Designing an antibody against a Brachyspira PEGA domain-containing protein

How can a binder grip a surface where greasy side chains lie among charged ones? Burying hydrocarbon is usually favorable, but taking water away from a charge is costly unless a partner compensates. This site on a PEGA domain-containing protein from Brachyspira poses that problem across helix, strand and loop. All structures and changes in binding here are predictions, not measurements.

Target sequence: MKFFRNIERVNQKVKDYLSLRGDIYKVKIVSTPSNAVIKIDGEDKYFDAYKRGETIQYEVSLEGYNTKQGTITVEDRDILESVVLEATA

Starting antibody Fv: VH: QVQLPESGPRLVKPSETLSLTCSVSGEFSSYLYPSWTWIRQHPGKGLEWIGNILNRIGPYYSPSLKTRLTISIDTSKNQFYLRLNSATAADTAVYYCAREGPIEVDDDIVPLAMDVWGQGTTVTVSS VL: DIVMTQSPLSLPVTPGEPASISCRSSQSLQLDEGRTLLDWYLQKPGQSPQLLIYLVSYRASGVPDRFSGSGSGTYFTLKISRVEAEDVGVYYCMQNIRRPYTFGQGTKVEIK

The predicted pose of the binder on its target:
Amino acid sequence: MKFFRNIERVNQKVKDYLSLRGDIYKVKIVSTPSNAVIKIDGEDKYFDAYKRGETIQYEVSLEGYNTKQGTITVEDRDILESVVLEATA
Amino acid sequence: QVQLPESGPRLVKPSETLSLTCSVSGEFSSYLYPSWTWIRQHPGKGLEWIGNILNRIGPYYSPSLKTRLTISIDTSKNQFYLRLNSATAADTAVYYCAREGPIEVDDDIVPLAMDVWGQGTTVTVSS
Amino acid sequence: DIVMTQSPLSLPVTPGEPASISCRSSQSLQLDEGRTLLDWYLQKPGQSPQLLIYLVSYRASGVPDRFSGSGSGTYFTLKISRVEAEDVGVYYCMQNIRRPYTFGQGTKVEIK
């Protein structure tokens, strides 16, 4: 357990280093309410790493709320996309 | 211990494609080893980075070779590949594959360096 | 492209004496506030290159403490406090801050 957790921390530090060096850029989508379902390019995930120039499409949905969609083009920095859902009338 | 043997034809005719394989023993599909690299060394000369491939992301190429170069990976075989089209005598060299991975963990940044190298394979381009 | 220039290119040494190799880059190798991306590799006769020093001054595993690296910005130095016969070979500095990654020309260290 302790050794396994150290490996996961090293993996995260490698991702951070690659991002700092410009090899990859991280995209993370967060929602309000925080329990919404997030899809990136049709897959259930809320973050991933991408090269410059890649375009992703996301969908954020929750029962009782209007679904929101958007597109992100990865340029030269990490992206945090904050999505606020609106309740259905 | 991880080893990176290179293989492929040692003699290539001008205008043909230079093709090499790097076979990886040990860990392959891991974020700890994010890139797999090709380096070459011309006879009696120094080292030249020719390109790498970031695991799960894709390849990056030296600009001087980009129009002729393809680097690819097959994770099911634990192999990565070099193809250099339209070979000329100037491509005669020892070709090395290498692994870029973490060497020592510091609190803030994990350093990445080419910590394991293959033994090298000599490719001669001549008519 | 970042040009890496080593001096000297040939370094004959007497065993037991110190040796010093310099490396100059055409641009700063400082990544951000914390790290400078300059590595040193050693290629012993008939062998593949091996990592010697990374991030300017950190010794790779198994590298004796007689090897030390220093420098900042665009000027870097590798020192061997007392050269041993096993230290012969060609030493390369290398930057990996900006593609294409580039090596210095090499410094051939050999016993007089």

Binder residues carry H: for the heavy chain or L: for the light, numbered sequentially along each chain; target residues have no prefix. Each variant is made from the current lead, initially the starting design, and compared with it.

1. What does removing a charge from CDR-H3 with H:E100Q do? Predicted affinity holds about level, and the lead stays. The glutamate forms a salt bridge with R21, whereas glutamine finds no lasting partner. The bridge may only just repay the cost of shedding water.

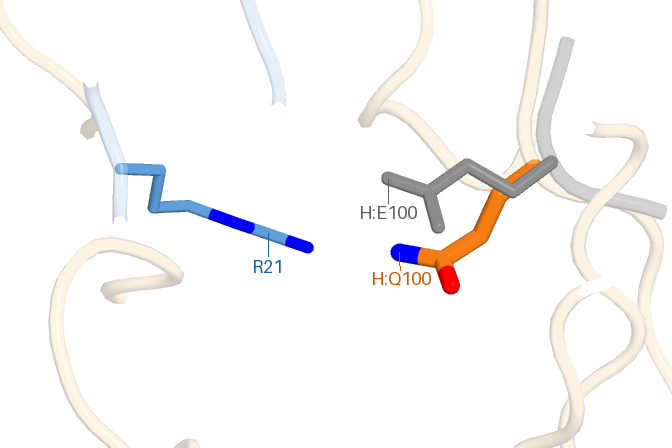
H:E100Q near R21, with the old side chain gray, the new one orange and the target blue. Throughout, dashed lines are the polar contacts of just the one model drawn; the text goes by what most predictions agree on, which may be fewer bonds.

2. How does H:G58I, which adds a branched side chain to CDR-H2, fare? Predicted affinity falls. Glycine only grazes K51, and the variant cannot be placed reliably, so its contacts are unknown. The loop may need glycine's small size or backbone freedom.

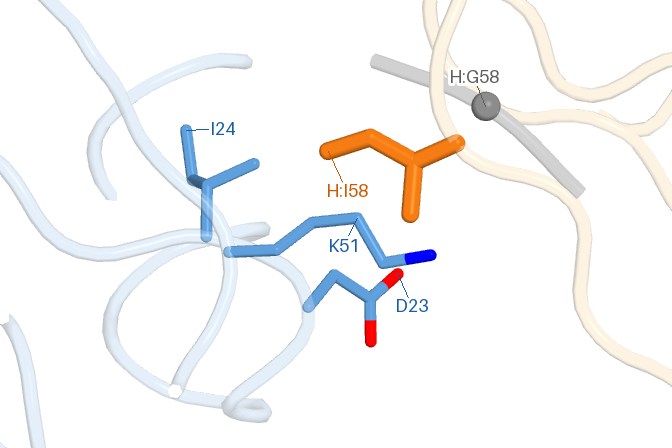
H:G58I laid onto the earlier pose, with D23, I24 and K51.

3. What follows when H:L32D puts an acid in CDR-H1? There is little predicted change, and leucine stays. Leucine merely brushes N11, while aspartate rests against it and hydrogen-bonds to it. H:R56 also gains a salt bridge with D48. These polar bonds may simply replace bonds to water.

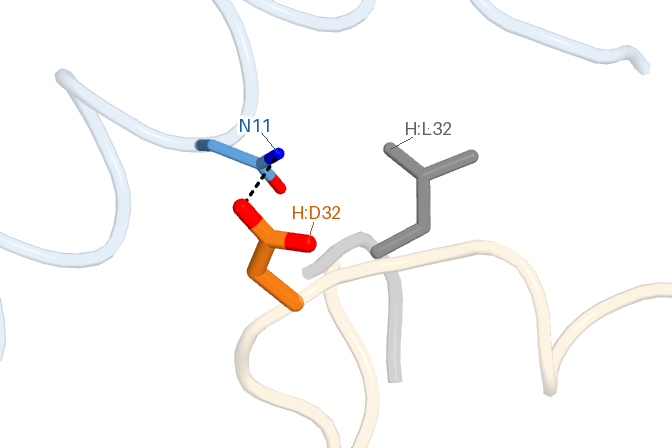
H:L32D beside N11, with the old binder laid onto the new pose.

4. What about L:D32Q+L:N96L, in CDR-L1 and CDR-L3? Predicted affinity is much the same, so neither is kept. L:Q32 gives up the aspartate's packing against L20, while L:L96 turns a glancing contact with R21 into a backbone hydrogen bond. The effects could cancel, or both could be small.

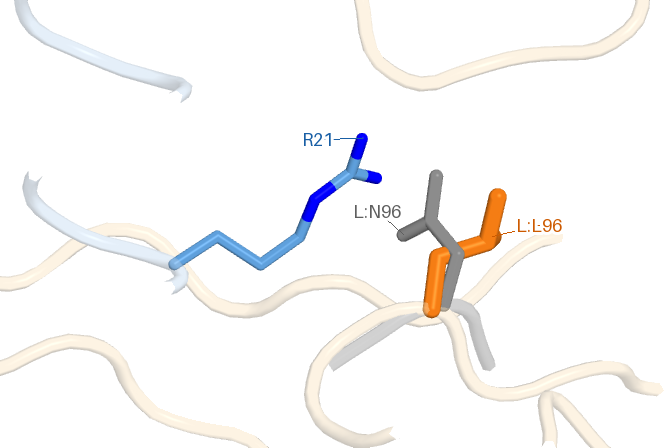
L:N96L beside R21.

5. How does a large aromatic ring in CDR-H2, H:I57W, turn out? Predicted affinity rises, and this variant becomes the current lead. Isoleucine lies against I24 and K51. Tryptophan keeps both, extends to A49 and Y50 on the strand, and hydrogen-bonds to the A49 backbone. A broad ring carrying a donor seems to suit this partly greasy patch.

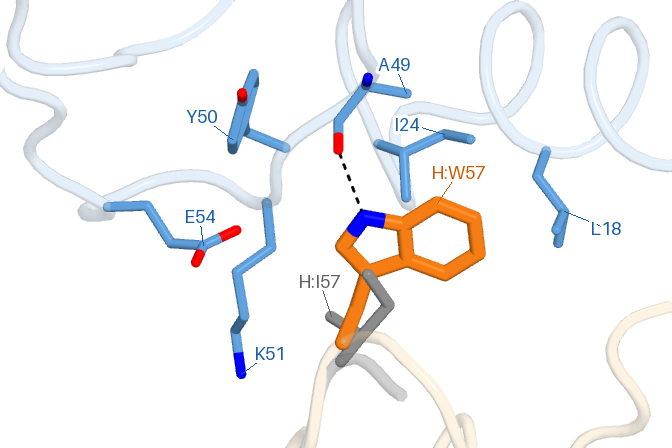
H:I57W among L18, I24, A49, Y50, K51 and E54.

6. And a ring in CDR-H3, with H:L112Y? The result is a predicted loss. Leucine nestles against V14, Y17 and L18 on the helix. Tyrosine loses L18, as does H:L54, and H:R56 loses its bond to the A49 backbone. The longer, flatter side chain probably fits poorly and disturbs its neighbors.

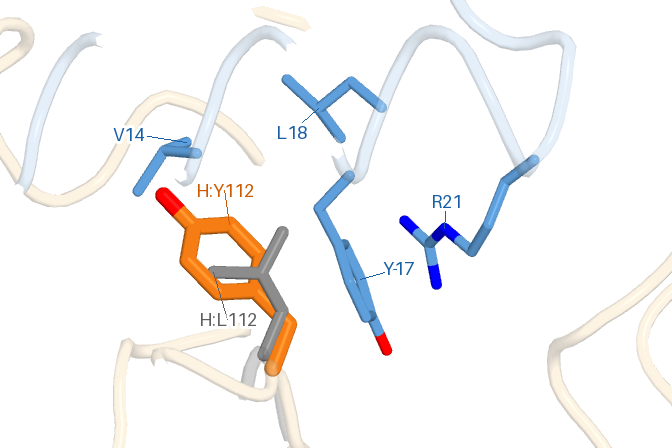
H:L112Y with V14, Y17, L18 and R21.

7. What happens with H:W57G? Predicted affinity falls steeply. Glycine has no side chain to cover I24, A49, Y50 and K51, and no trustworthy pose emerges. The size of the loss suggests that this position anchors the interface, though a looser loop could contribute.

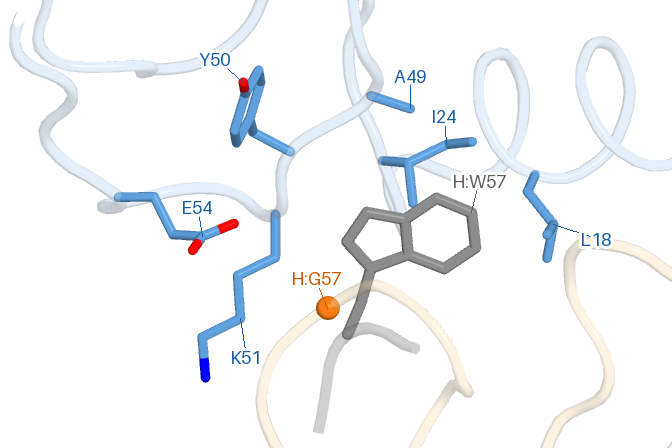
H:W57G with L18, I24, A49, Y50, K51 and E54.

8. Where does a different ring, H:W57Y, leave the design? Predicted affinity is roughly unchanged, and tryptophan stays. Tyrosine also covers I24, A49 and Y50 and bonds to the A49 backbone, while reaching L18. An aromatic ring with a hydrogen-bond donor appears to be what counts.

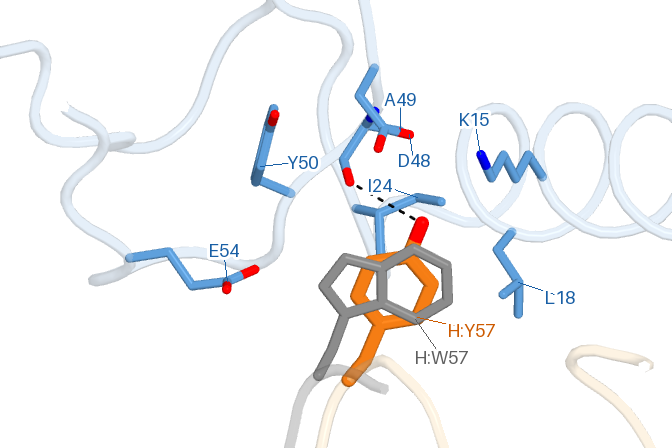
H:W57Y among K15, L18, I24, D48, A49, Y50 and E54.

9. What does an acid in CDR-L3, L:I97E, bring? It brings a predicted loss. Glutamate could in principle pair with R21, but like isoleucine it only skims that residue, and the binder shifts on the target. The local contacts do not explain the loss.

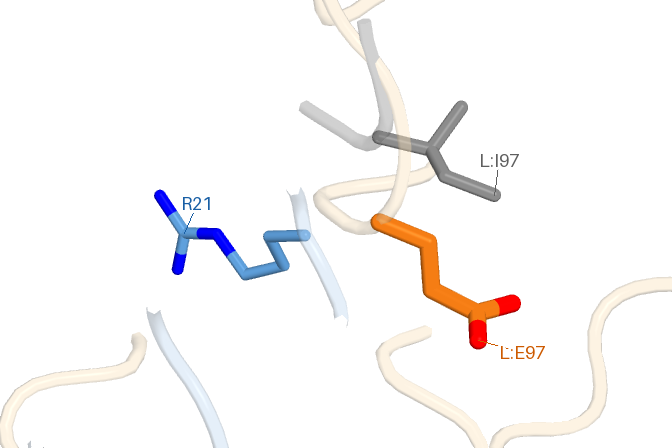
L:I97E near R21.

10. What if tyrosines in CDR-H1 and CDR-H2 are replaced together, in H:Y31F+H:Y60L? Predicted affinity falls. H:F31 still meets I7, and H:L60 still lies against D23 and K51, but leucine cannot make tyrosine's hydrogen bond to the D23 backbone. That bond is a plausible cause, although this variant alone cannot separate the mutations.

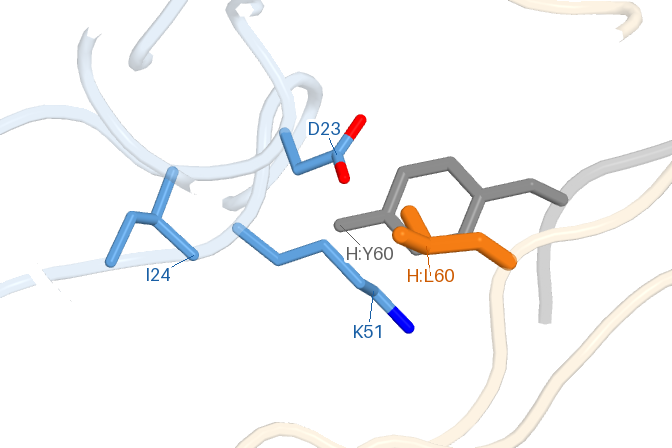
H:Y60L with D23, I24 and K51.

11. How does CDR-H2 respond to H:R56G? A predicted loss follows. Arginine sits near the like-charged K45, but it forms a salt bridge with D48 and hydrogen-bonds to the A49 backbone. Glycine holds no stable contact. Those bonds apparently outweigh the repulsion, and added flexibility may also cost something.

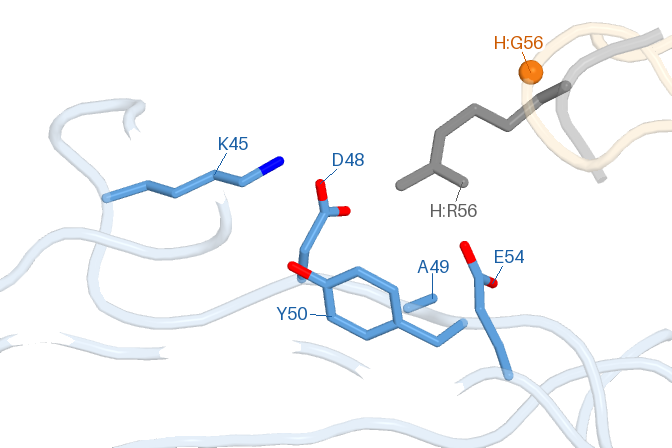
H:R56G with K45, D48, A49, Y50 and E54.

12. What about glycine in CDR-H1, with H:S30G? Predicted affinity hardly moves, and the lead stands. Serine only grazes I7 and N11, so there seems little to lose when glycine lets them go.

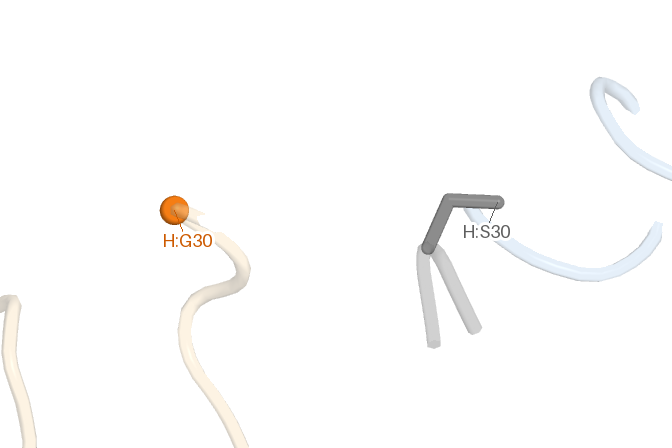
H:S30G, with the old binder laid onto the new pose and no target residue close enough to draw.

13. What does H:Y31F do alone? There is no clear predicted gain or loss, and tyrosine stays. Here the ring leaves I7 and only brushes N11, so the hydroxyl looks dispensable. This points to H:Y60L, alone or in combination, as the source of the loss in variant 10.

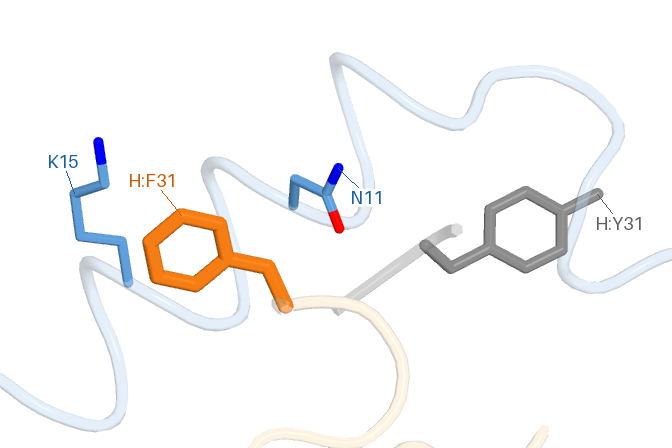
H:Y31F with N11 and K15, the old binder laid onto the new pose.

14. What comes of exchanging proline for valine in CDR-H2, H:P59V? Predicted affinity falls. Both residues make a backbone hydrogen bond to K51, so that contact cannot explain it. Elsewhere H:Y33 parts from K15 and H:L54 from L18. Proline's rigidity may hold the loop in a useful shape.

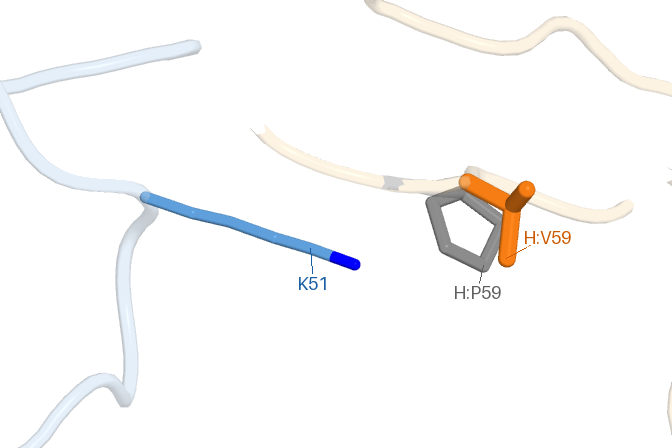
H:P59V beside K51.

15. How does H:L32Y+L:Y101H, spanning CDR-H1 and CDR-L3, fare? It gives a predicted gain, and both mutations enter the current lead. H:Y32 trades leucine's backbone hydrogen bond to N11 for packing against N11 and K15. L:H101 skims R21, where tyrosine skimmed R21 and D23. H:R56 also switches its salt bridge from D48 to E54. Better coverage of the helix is a plausible reason, but neither mutation is tested alone.

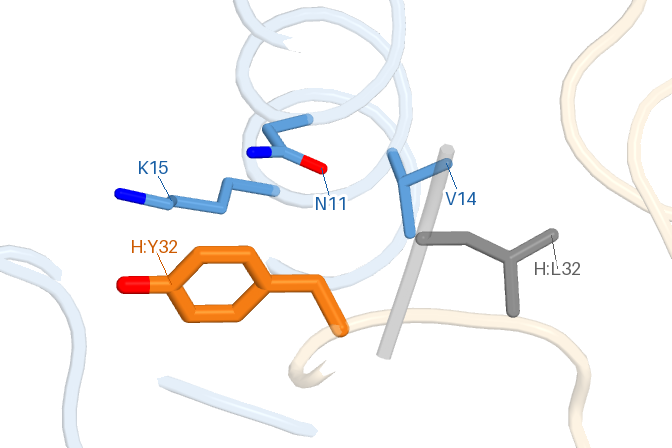
H:L32Y with N11, V14 and K15.

16. What does more bulk in CDR-H2, H:L54W, do? Predicted affinity rises, and the mutation is kept. Leucine scarcely reaches L18, whereas tryptophan lies against both V14 and L18, probably burying more of the helix's greasy face. H:D108 gains a salt bridge with R9, while H:E100 loses its bridge with R21, which already looked dispensable in variant 1.

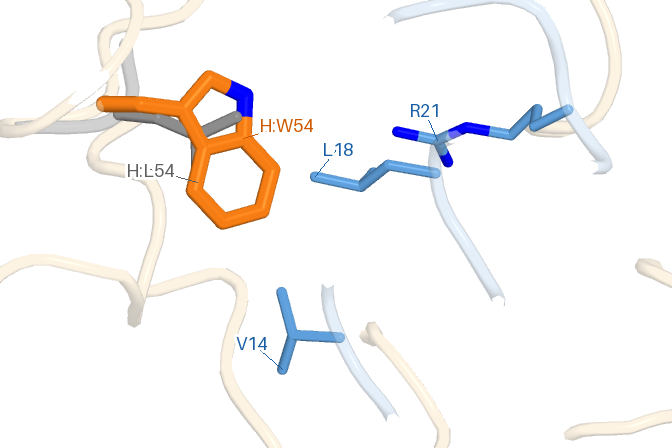
H:L54W with V14, L18 and R21.

The best design is variant 16, which carries H:L32Y+H:L54W+H:I57W+L:Y101H. It shows a large predicted gain over the start, and its interface is modelled with confidence.

Final sequence: VH: QVQLPESGPRLVKPSETLSLTCSVSGEFSSYYYPSWTWIRQHPGKGLEWIGNIWNRWGPYYSPSLKTRLTISIDTSKNQFYLRLNSATAADTAVYYCAREGPIEVDDDIVPLAMDVWGQGTTVTVSS VL: DIVMTQSPLSLPVTPGEPASISCRSSQSLQLDEGRTLLDWYLQKPGQSPQLLIYLVSYRASGVPDRFSGSGSGTYFTLKISRVEAEDVGVYYCMQNIRRPHTFGQGTKVEIK

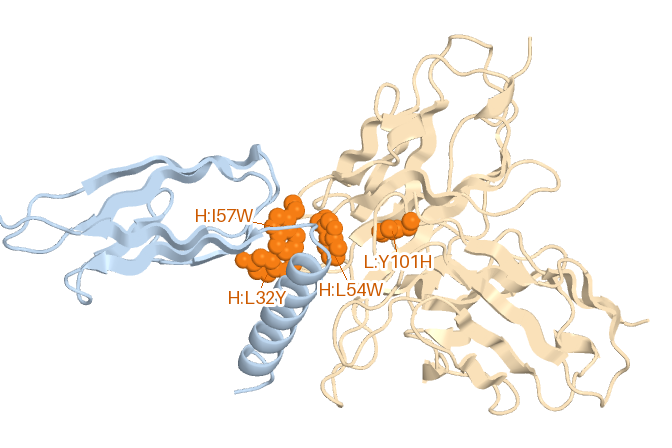
The final complex, with the target pale blue, the binder pale orange and side chains that differ from the start as orange spheres.

What, then, does this target want from a binder? The predictions favor a CDR-H2 that covers its hydrophobic patches and bonds to its backbone. That means tryptophan or tyrosine at H:57 against I24, A49 and Y50, tryptophan at H:54 over V14 and L18, and arginine at H:56 reaching A49 and a nearby acid. Tyrosine at H:60 probably matters for its bond to D23, and H:G58 and H:P59 for the loop's shape. Along the helix, leucine is preferred to tyrosine at H:112, and tyrosine at H:32 is favored together with histidine at L:101.

The predictions argue against stripping H:56 or H:57 to glycine, putting branched side chains at H:58 or H:59, and placing glutamate at L:97. Extra polar contacts do not reliably raise predicted affinity. Every predicted gain here includes a new aromatic ring where a smaller side chain covered less of the target.